A tyrosine stands out in this site on a PqqD family protein from Bacteroidales, an aromatic ring among aspartates, asparagines and aliphatic side chains. The binder is an antibody Fv, with heavy and light chains each numbered sequentially as shown. All structures and outcomes here are computed, so read each binding effect as a prediction.

Target: MRIKEGFKLRTVGNEYIVTGEGLGQVDFNKLIALNASAAYLWQQVEGQEFDESILAGLLAGKYDINAVIASQDAKDIIAEWLAAGIIE

Starting design: VH: QVQLVQSGAEVKKPGASVKVSCKASGYTFTAASMHWVRQAPGQGLEWMGRIIPLGGLIKYAPRLQDRVTMTRDTSTSTVYMELSSLRSEDTAVYYCARQYFKDGFDYWGQGTTVTVSS VL: DVVMTQSPLSLPVTLGQPASISCKSSQSLLDGDGIIFLHWFQQRPGQSPRRLIYKVSNRTSGVPDRFSGSGSGTDFTLKISRVEAEDVGVYYCMQDYQLPFTFGQGTRLEIK

Folding the sequences together gives this model.
């Protein structure tokens, strides 16, 4: 999986927002809010191939959660990013 | 001294929503996870979900995920649990519980009684 | 979901006698680091639960040494070597190996 081209993470105050700029199109009505955990993962994997195992390792390395829970949380984030059309 | 103080008892009608607060003190709020657990009268304990205040990472129990919302306010060291579309079966004592070092729940709030009656 | 099954659900005990509570998980709670994510809680009448034992056998600070935990695989036991009046309440096992966290049904300990 990878983050699709045309999506950009922005910091606005204390919030993290992803804007979809797409090839030749910008949709300012498609603002996707990320919590600090999702923003951290984005920053680590933007421009790279990744899978659930990579995201789980990043979560387990940042938070005090065991590997099984990190994998469950990573799966949820992947599902959210897929539903939002952010990753391929 | 670690302390979890919850908001007071609530009486609600079916279909309403309830929002319970849990204010943490005596530790670094972002160093631990916070969980919500409920207990219906005469029944056992049911895990409702978890929020990690540091990153806002949330997981809800699958049975409740359509009706429960958890939030936190790091400036007041407070977590919130909101349960919508209340039913009589939601009558319970609601607890917040801290998880630190993967050692289960080392501190619990005093509980908040929510009564749902017609 | 991991199902946690306690037995017995009701445990009447004579003061000074031992008590034993069984908890069985529907799957292993052992992670790759050799840690078993099984914990025990006590809920006295009218009170919040409190942690007694964490990670199978570790007593929480302030818990009397008459409480002990043991087990491996999917079978776990909480023992009270000599039941005292203050031990009345409901005892729960819980797993935090994976989400959702799940509890056993509870064992109500009463004095005969």
């Amino acid at each position: 999986m990878r983050i699709k081209e045309g999506f950009k993470l922005r910091t606005v105050g204390n919030e993290y927002i992803v804007t979809g700029e797409g090839l030749g199109q910008v949709d300012f009505n498609k603002l996707i809010a990320l919590n600090a955990s999702a923003a951290y993962l984005w920053q680590q994997v933007e421009g790279q191939e990744f899978d659930e195992s990579i995201l789980a390792g990043l979560l387990a390395g940042k938070y005090d959660i065991n590997a099984v829970i990190a994998s469950q949380d990573a799966k949820d984030i992947i599902a959210e990013w897929l539903a939002a059309g952010i990753i391929e | 001294q670690v302390q979890l103080v919850q908001s007071g008892a609530e009486v609600k009608k079916p279909g309403a929503s309830v929002k319970v607060s849990c204010k943490a003190s005596g530790y670094t709020f972002t160093a631990a996870s916070m969980h919500w657990v409920r207990q219906a009268p005469g029944q056992g304990l049911e895990w409702m979900g978890r929020i990690i205040p540091l990153g806002g990472l949330i997981k809800y129990a699958p049975r409740l995920q359509d009706r429960v919302t958890m939030t936190r306010d790091t400036s007041t060291s407070t977590v919130y649990m909101e349960l919508s579309s209340l039913r009589s079966e939601d009558t319970a004592v609601y607890y917040c519980a801290r998880q630190y070092f993967k050692d289960g729940f080392d501190y619990w709030g005093q509980g908040t009684t929510v009564t749902v009656s017609s | 979901d991991v199902v946690m099954t306690q037995s017995p659900l009701s445990l009447p005990v004579t003061l000074g006698q031992p008590a034993s509570i069984s908890c069985k998980s529907s799957q292993s709670l052992l992670d790759g680091d050799g840690i078993i994510f099984l914990h025990w809680f006590q809920q006295r009448p009218g009170q919040s639960p409190r942690r007694l034992i964490y990670k199978v056998s570790n007593r929480t600070s302030g818990v009397p040494d008459r409480f002990s935990g043991s087990g491996s695989g999917t079978d776990f036991t909480l023992k009270i070597s000599r039941v005292e009046a203050e031990d009345v309440g409901v005892y729960y096992c819980m797993q935090d190996y994976q989400l959702p966290f799940t509890f056993g049904q509870g064992t109500r300990l009463e004095i005969k």

Heavy CDR-H2 meets that tyrosine, target Tyr63, along with target Asn35 to Ser37. Heavy Arg50, Lys59 and Lys102 form salt bridges with target Asp73, Asp76 and Asp64, respectively. The light chain covers target Asn66, Val68, Ile69 and Gln72. Each candidate is built on and compared with the working design, the best so far.

## Candidate 1

Heavy L54E + heavy G55I + heavy K102R + light L99F sharply lowers predicted affinity. The original residues touch target Ala36, Ser37, Tyr63 to Asn66, Ile69 and Gln72. The candidate cannot be placed reliably on the target, so its contacts are unknown and no single substitution can be blamed.

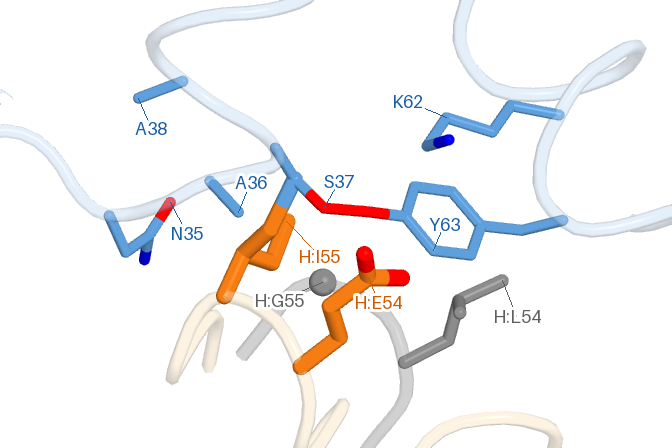
Heavy G55I + L54E beside target Asn35 to Ala38, Lys62 and Tyr63, with old side chains gray, new ones orange and target residues blue. Here and below, any dashes link polar atoms that lie close in one sampled model; the text follows the consensus of the predictions, so the two can differ.

## Candidate 2

Judged against the working design, heavy G55I + heavy K102G + light D33S + light F37Y has a far looser predicted hold. Glycine cannot reproduce heavy Lys102's salt bridge to target Asp64, but without a trustworthy bound structure the cause stays open.

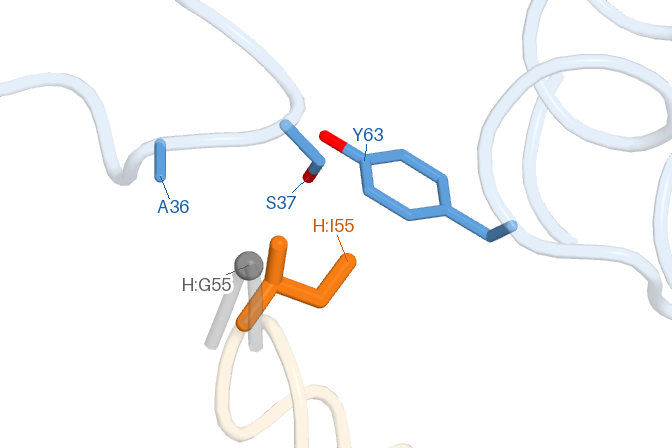
Heavy G55I beside target Ala36, Ser37 and Tyr63.

## Candidate 3

In this model, heavy I52W leaves the antibody much worse at binding. Heavy Ile52 rests against target Tyr63, whereas the tryptophan variant finds no dependable placement. The large indole may not fit there.

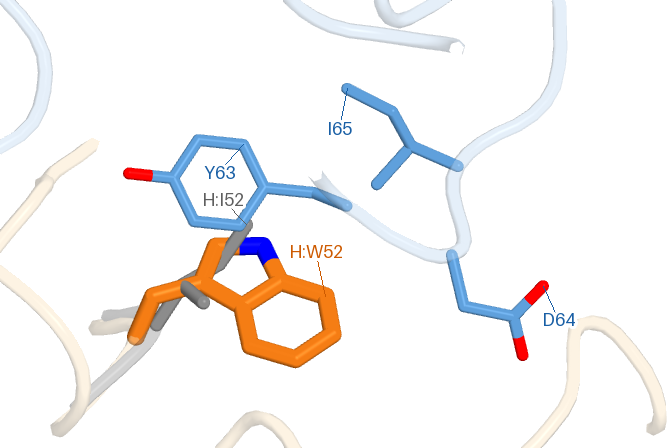
Heavy I52W overlaid on the earlier design's pose, near target Tyr63, Asp64 and Ile65.

## Candidate 4

Here's what light L99F does: it raises predicted affinity. This CDR-L3 position keeps its packing against target Ile69 and its backbone hydrogen bond with Gln72, and now also lies against Gln72. The broader ring probably covers more of the helix. The substitution enters the working design.

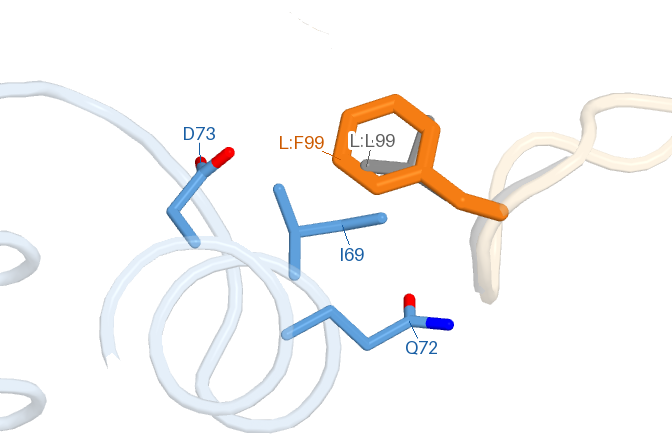
Light L99F beside target Ile69, Gln72 and Asp73.

## Candidate 5

Against the working design, heavy L54D has a far firmer predicted hold. Leucine only packs against target Tyr63, while aspartate keeps that contact and adds a backbone hydrogen bond with it. This suggests that the spot rewards a short polar group over a purely hydrophobic one. The substitution is carried forward.

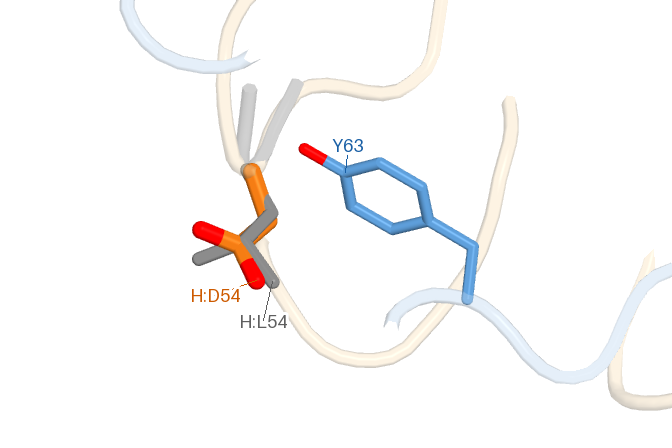
Heavy L54D beside target Tyr63.

## Candidate 6

As modelled, heavy L57Y makes the antibody a much poorer binder. Heavy Leu57 nestles among target Ser37, Tyr63 and Asp73. With tyrosine no convincing complex emerges, perhaps because a long, rigid ring overfills that space.

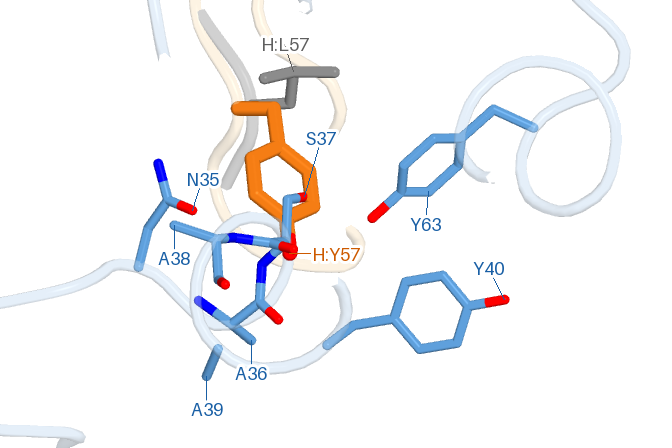
Heavy L57Y overlaid on the earlier design's pose, near target Asn35 to Tyr40 and Tyr63.

## Candidate 7

Light F37T lowers predicted affinity. In CDR-L1, the phenylalanine leans on target Asn66, while threonine, probably too short, makes no lasting contact. Heavy Lys102 also stops packing against target Ile65, so the effect reaches the other antibody chain.

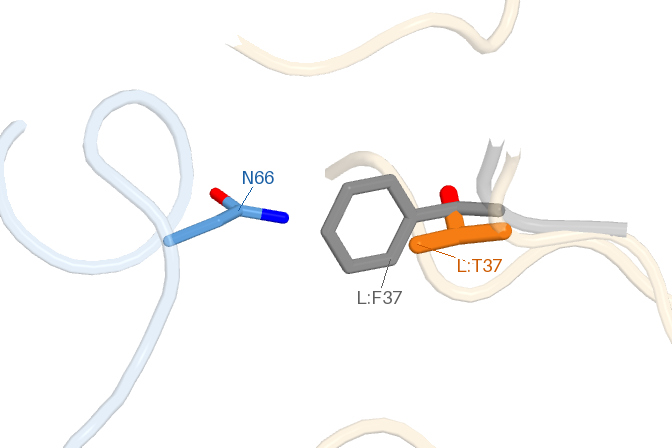
Light F37T beside target Asn66.

## Candidate 8

With heavy G56N, the predicted hold is about as firm as the working design's. Either residue makes a backbone hydrogen bond with target Asn35. Light Asp96 gains one with target Asn66, to no evident benefit, and the working design keeps its glycine.

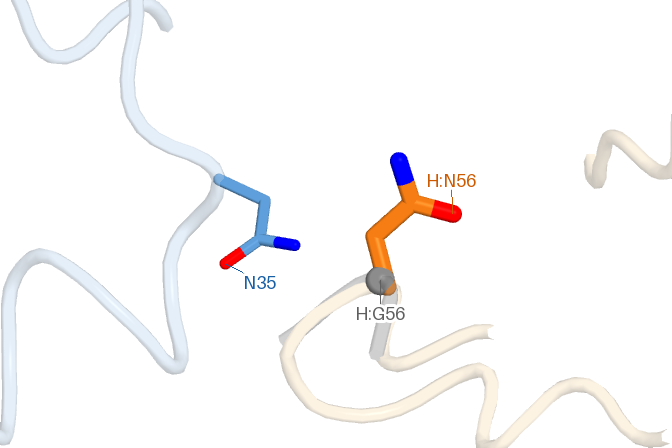
Heavy G56N beside target Asn35.

## Candidate 9

In this model, heavy L57F leaves binding far weaker. The ring still meets target Ser37 and Asp73 but trades Tyr63 for Ile77. Although light Asp96 gains its bond with target Asn66, heavy Gly55 and Gly56 lose their hydrogen bonds with target Ser37 and Asn35. Together with the tyrosine result, this suggests that aromatic bulk here displaces the neighboring backbone.

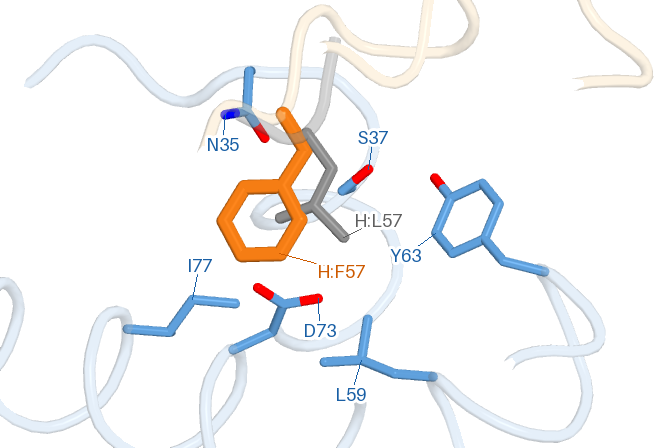
Heavy L57F among target Asn35, Ser37, Leu59, Tyr63, Asp73 and Ile77.

## Candidate 10

Heavy G55I + heavy Y100L + heavy F101G + light F37V greatly reduces predicted affinity. Heavy Ile55 packs against target Ser37 and Tyr63, but the loop's hydrogen bonds with target Asn35, Ala36 and Ser37 disappear. Light Val37 only grazes target Asn66, and heavy positions 100 and 101 have little or no contact before or after. Both the lost bonds and the lost ring could contribute.

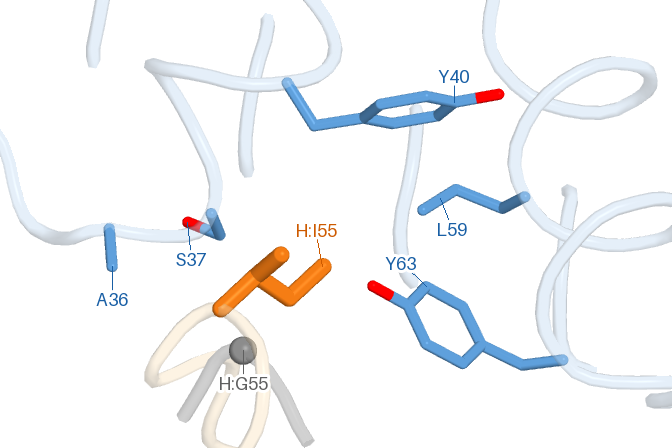
Heavy G55I among target Ala36, Ser37, Tyr40, Leu59 and Tyr63.

## Candidate 11

Judged against the working design, heavy G55I alone gives a far looser predicted hold. Isoleucine adds packing against target Ala36, Ser37 and Tyr63, but of glycine's hydrogen bonds keeps only the backbone-to-backbone link with Ser37. Heavy Leu57 leaves target Tyr63, and heavy Asp54 bonds to that tyrosine differently. Glycine, lacking a side chain, probably lets the backbones approach closely, an advantage that extra packing does not replace.

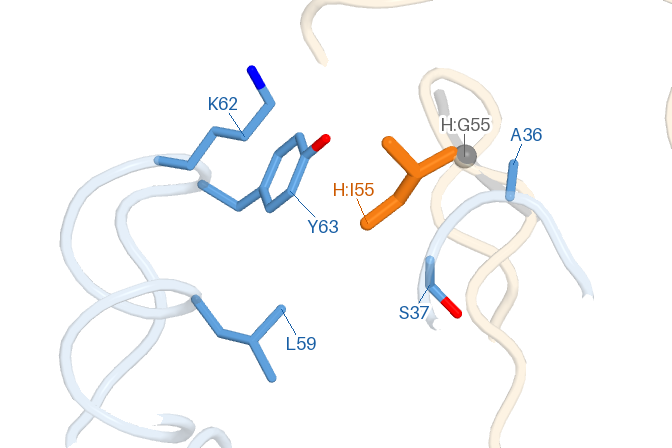
Heavy G55I among target Ala36, Ser37, Leu59, Lys62 and Tyr63.

## Candidate 12

As modelled, heavy I52H + G55I + G56D + F105L leaves the antibody worse at binding. Heavy His52 still meets target Tyr63, heavy Asp56 keeps the bond with target Asn35, and heavy position 105 remains without steady contact. Heavy Ile55 again forfeits the bond with target Ala36, and light Phe101 leaves target Ile69. The decline is smaller than with G55I alone, for reasons the contacts do not reveal.

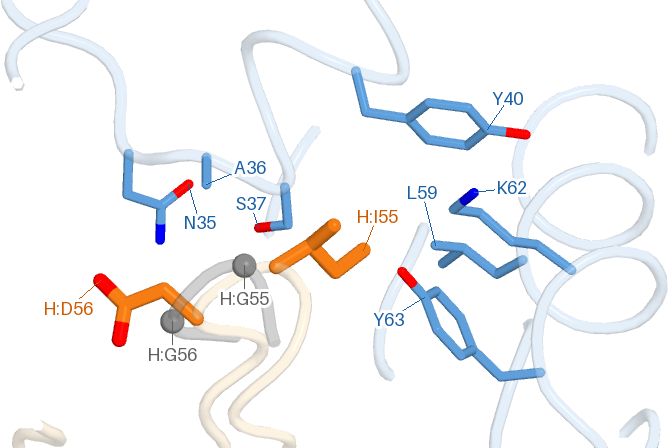
Heavy G55I + G56D near target Asn35, Ala36, Ser37 and Tyr63.

## Candidate 13

Here's what heavy K102R does: it lowers predicted affinity. At this CDR-H3 position, both residues lie along target Asp64, Ile65 and Asn66 and form a salt bridge with Asp64. The contacts leave the difference unexplained, but keeping the charge is evidently not enough.

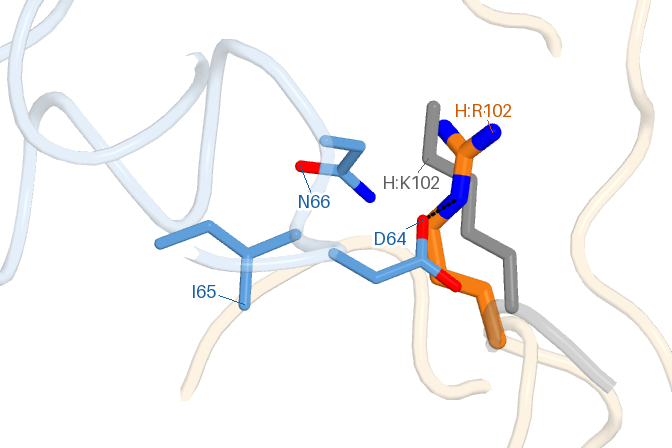
Heavy K102R beside target Asp64, Ile65 and Asn66.

## Candidate 14

With light D96T, the predicted hold is neither appreciably firmer nor looser. Both residues merely brush target Asn66 and Ile69, which may explain the tolerance, although heavy Lys102 stops packing against Asn66. The aspartate stays.

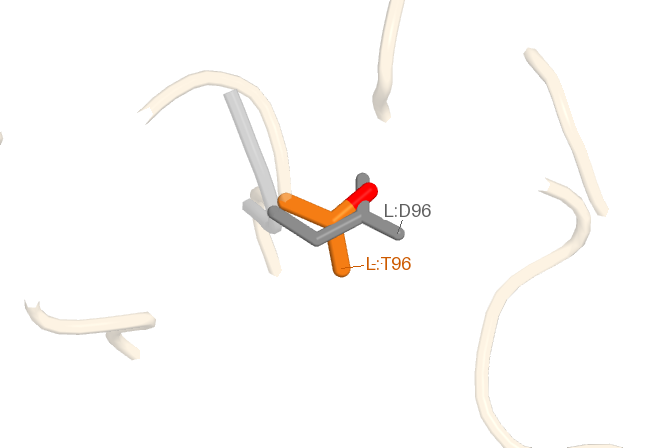
Light D96T, with no target residue near enough to draw.

## Candidate 15

In this model, heavy A31D + heavy G56N + heavy F101G + light V56A leaves the antibody better at binding. Heavy Asn56 keeps the backbone bond with target Asn35, heavy position 101 still only skims target Asp64, and heavy 31 and light 56 have no persistent contact. Light Asp96 gains a backbone bond with target Asn66, but G56N alone produces that without benefit, so the gain is unexplained. All four substitutions join the working design.

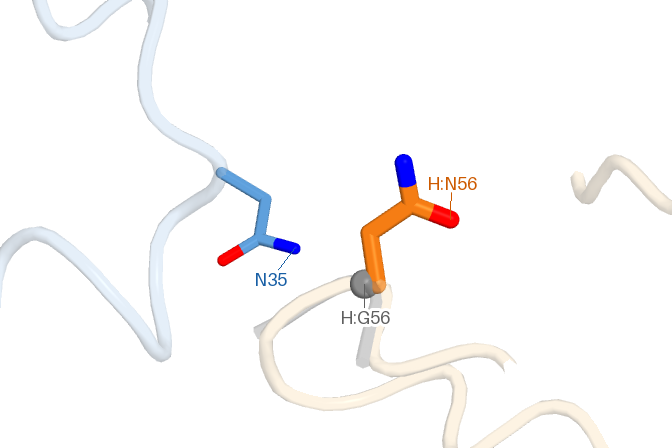
Heavy G56N next to target Asn35.

## Candidate 16

Heavy K59Q sharply lowers predicted affinity. The CDR-H2 lysine pairs with target Asp76, and the glutamine variant has no reliable bound arrangement. A neutral amide cannot form a salt bridge, so the missing charge is the likely cause. The lysine stays.

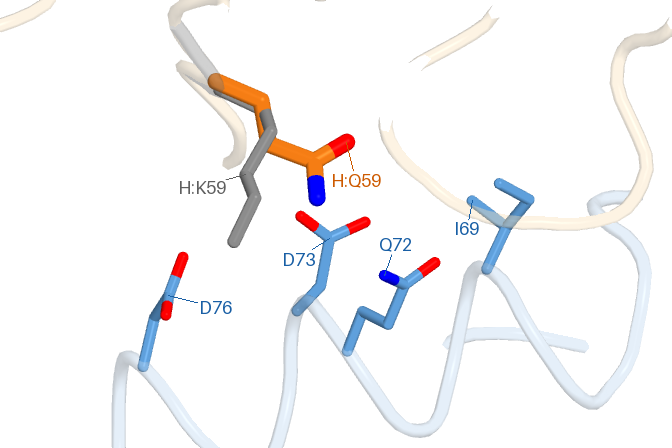
Heavy K59Q overlaid on the earlier design's pose, near target Ile69, Gln72, Asp73 and Asp76.

## What the predictions favor

The best design carries heavy A31D + L54D + G56N + F101G and light V56A + L99F. It is predicted to bind far better than the start, with a confidently modelled interface.

Its sequence: VH: QVQLVQSGAEVKKPGASVKVSCKASGYTFTDASMHWVRQAPGQGLEWMGRIIPDGNLIKYAPRLQDRVTMTRDTSTSTVYMELSSLRSEDTAVYYCARQYGKDGFDYWGQGTTVTVSS VL: DVVMTQSPLSLPVTLGQPASISCKSSQSLLDGDGIIFLHWFQQRPGQSPRRLIYKASNRTSGVPDRFSGSGSGTDFTLKISRVEAEDVGVYYCMQDYQFPFTFGQGTRLEIK

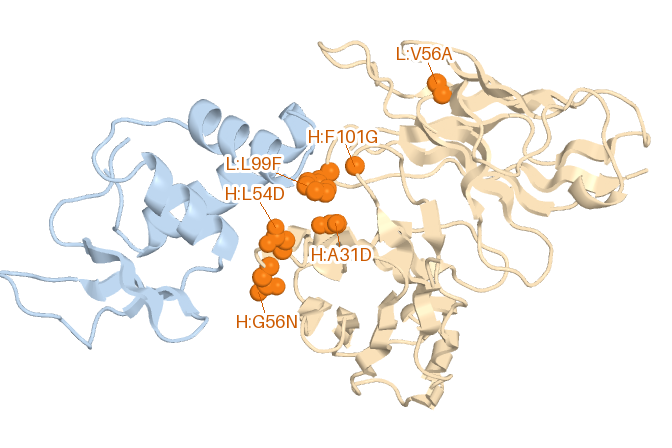
The whole final complex, with the target pale blue, the binder pale orange and side chains that differ from the start as orange spheres.

Around target Tyr63 and Asn35 to Ser37, the predictions favor a closely fitted heavy CDR-H2: aliphatic Ile52 and Leu57, a short polar Asp54, and Gly55 for backbone pairing. Heavy position 56 accepts glycine or asparagine.

Opposite target Asp76 and Asp64, they favor lysines at heavy 59 and 102. Heavy Arg50 also pairs with target Asp73, though no candidate tests it. On the light chain, phenylalanine is preferred at 37, against target Asn66, and at 99, against target Ile69 and Gln72. The untested light Tyr97 and Phe101 add aromatic packing against target Val68 and Ile69.

The predictions argue against tryptophan at heavy 52, isoleucine at heavy 55, aromatic rings at heavy 57, removing the charge at heavy 59, arginine at heavy 102 and a small side chain at light 37.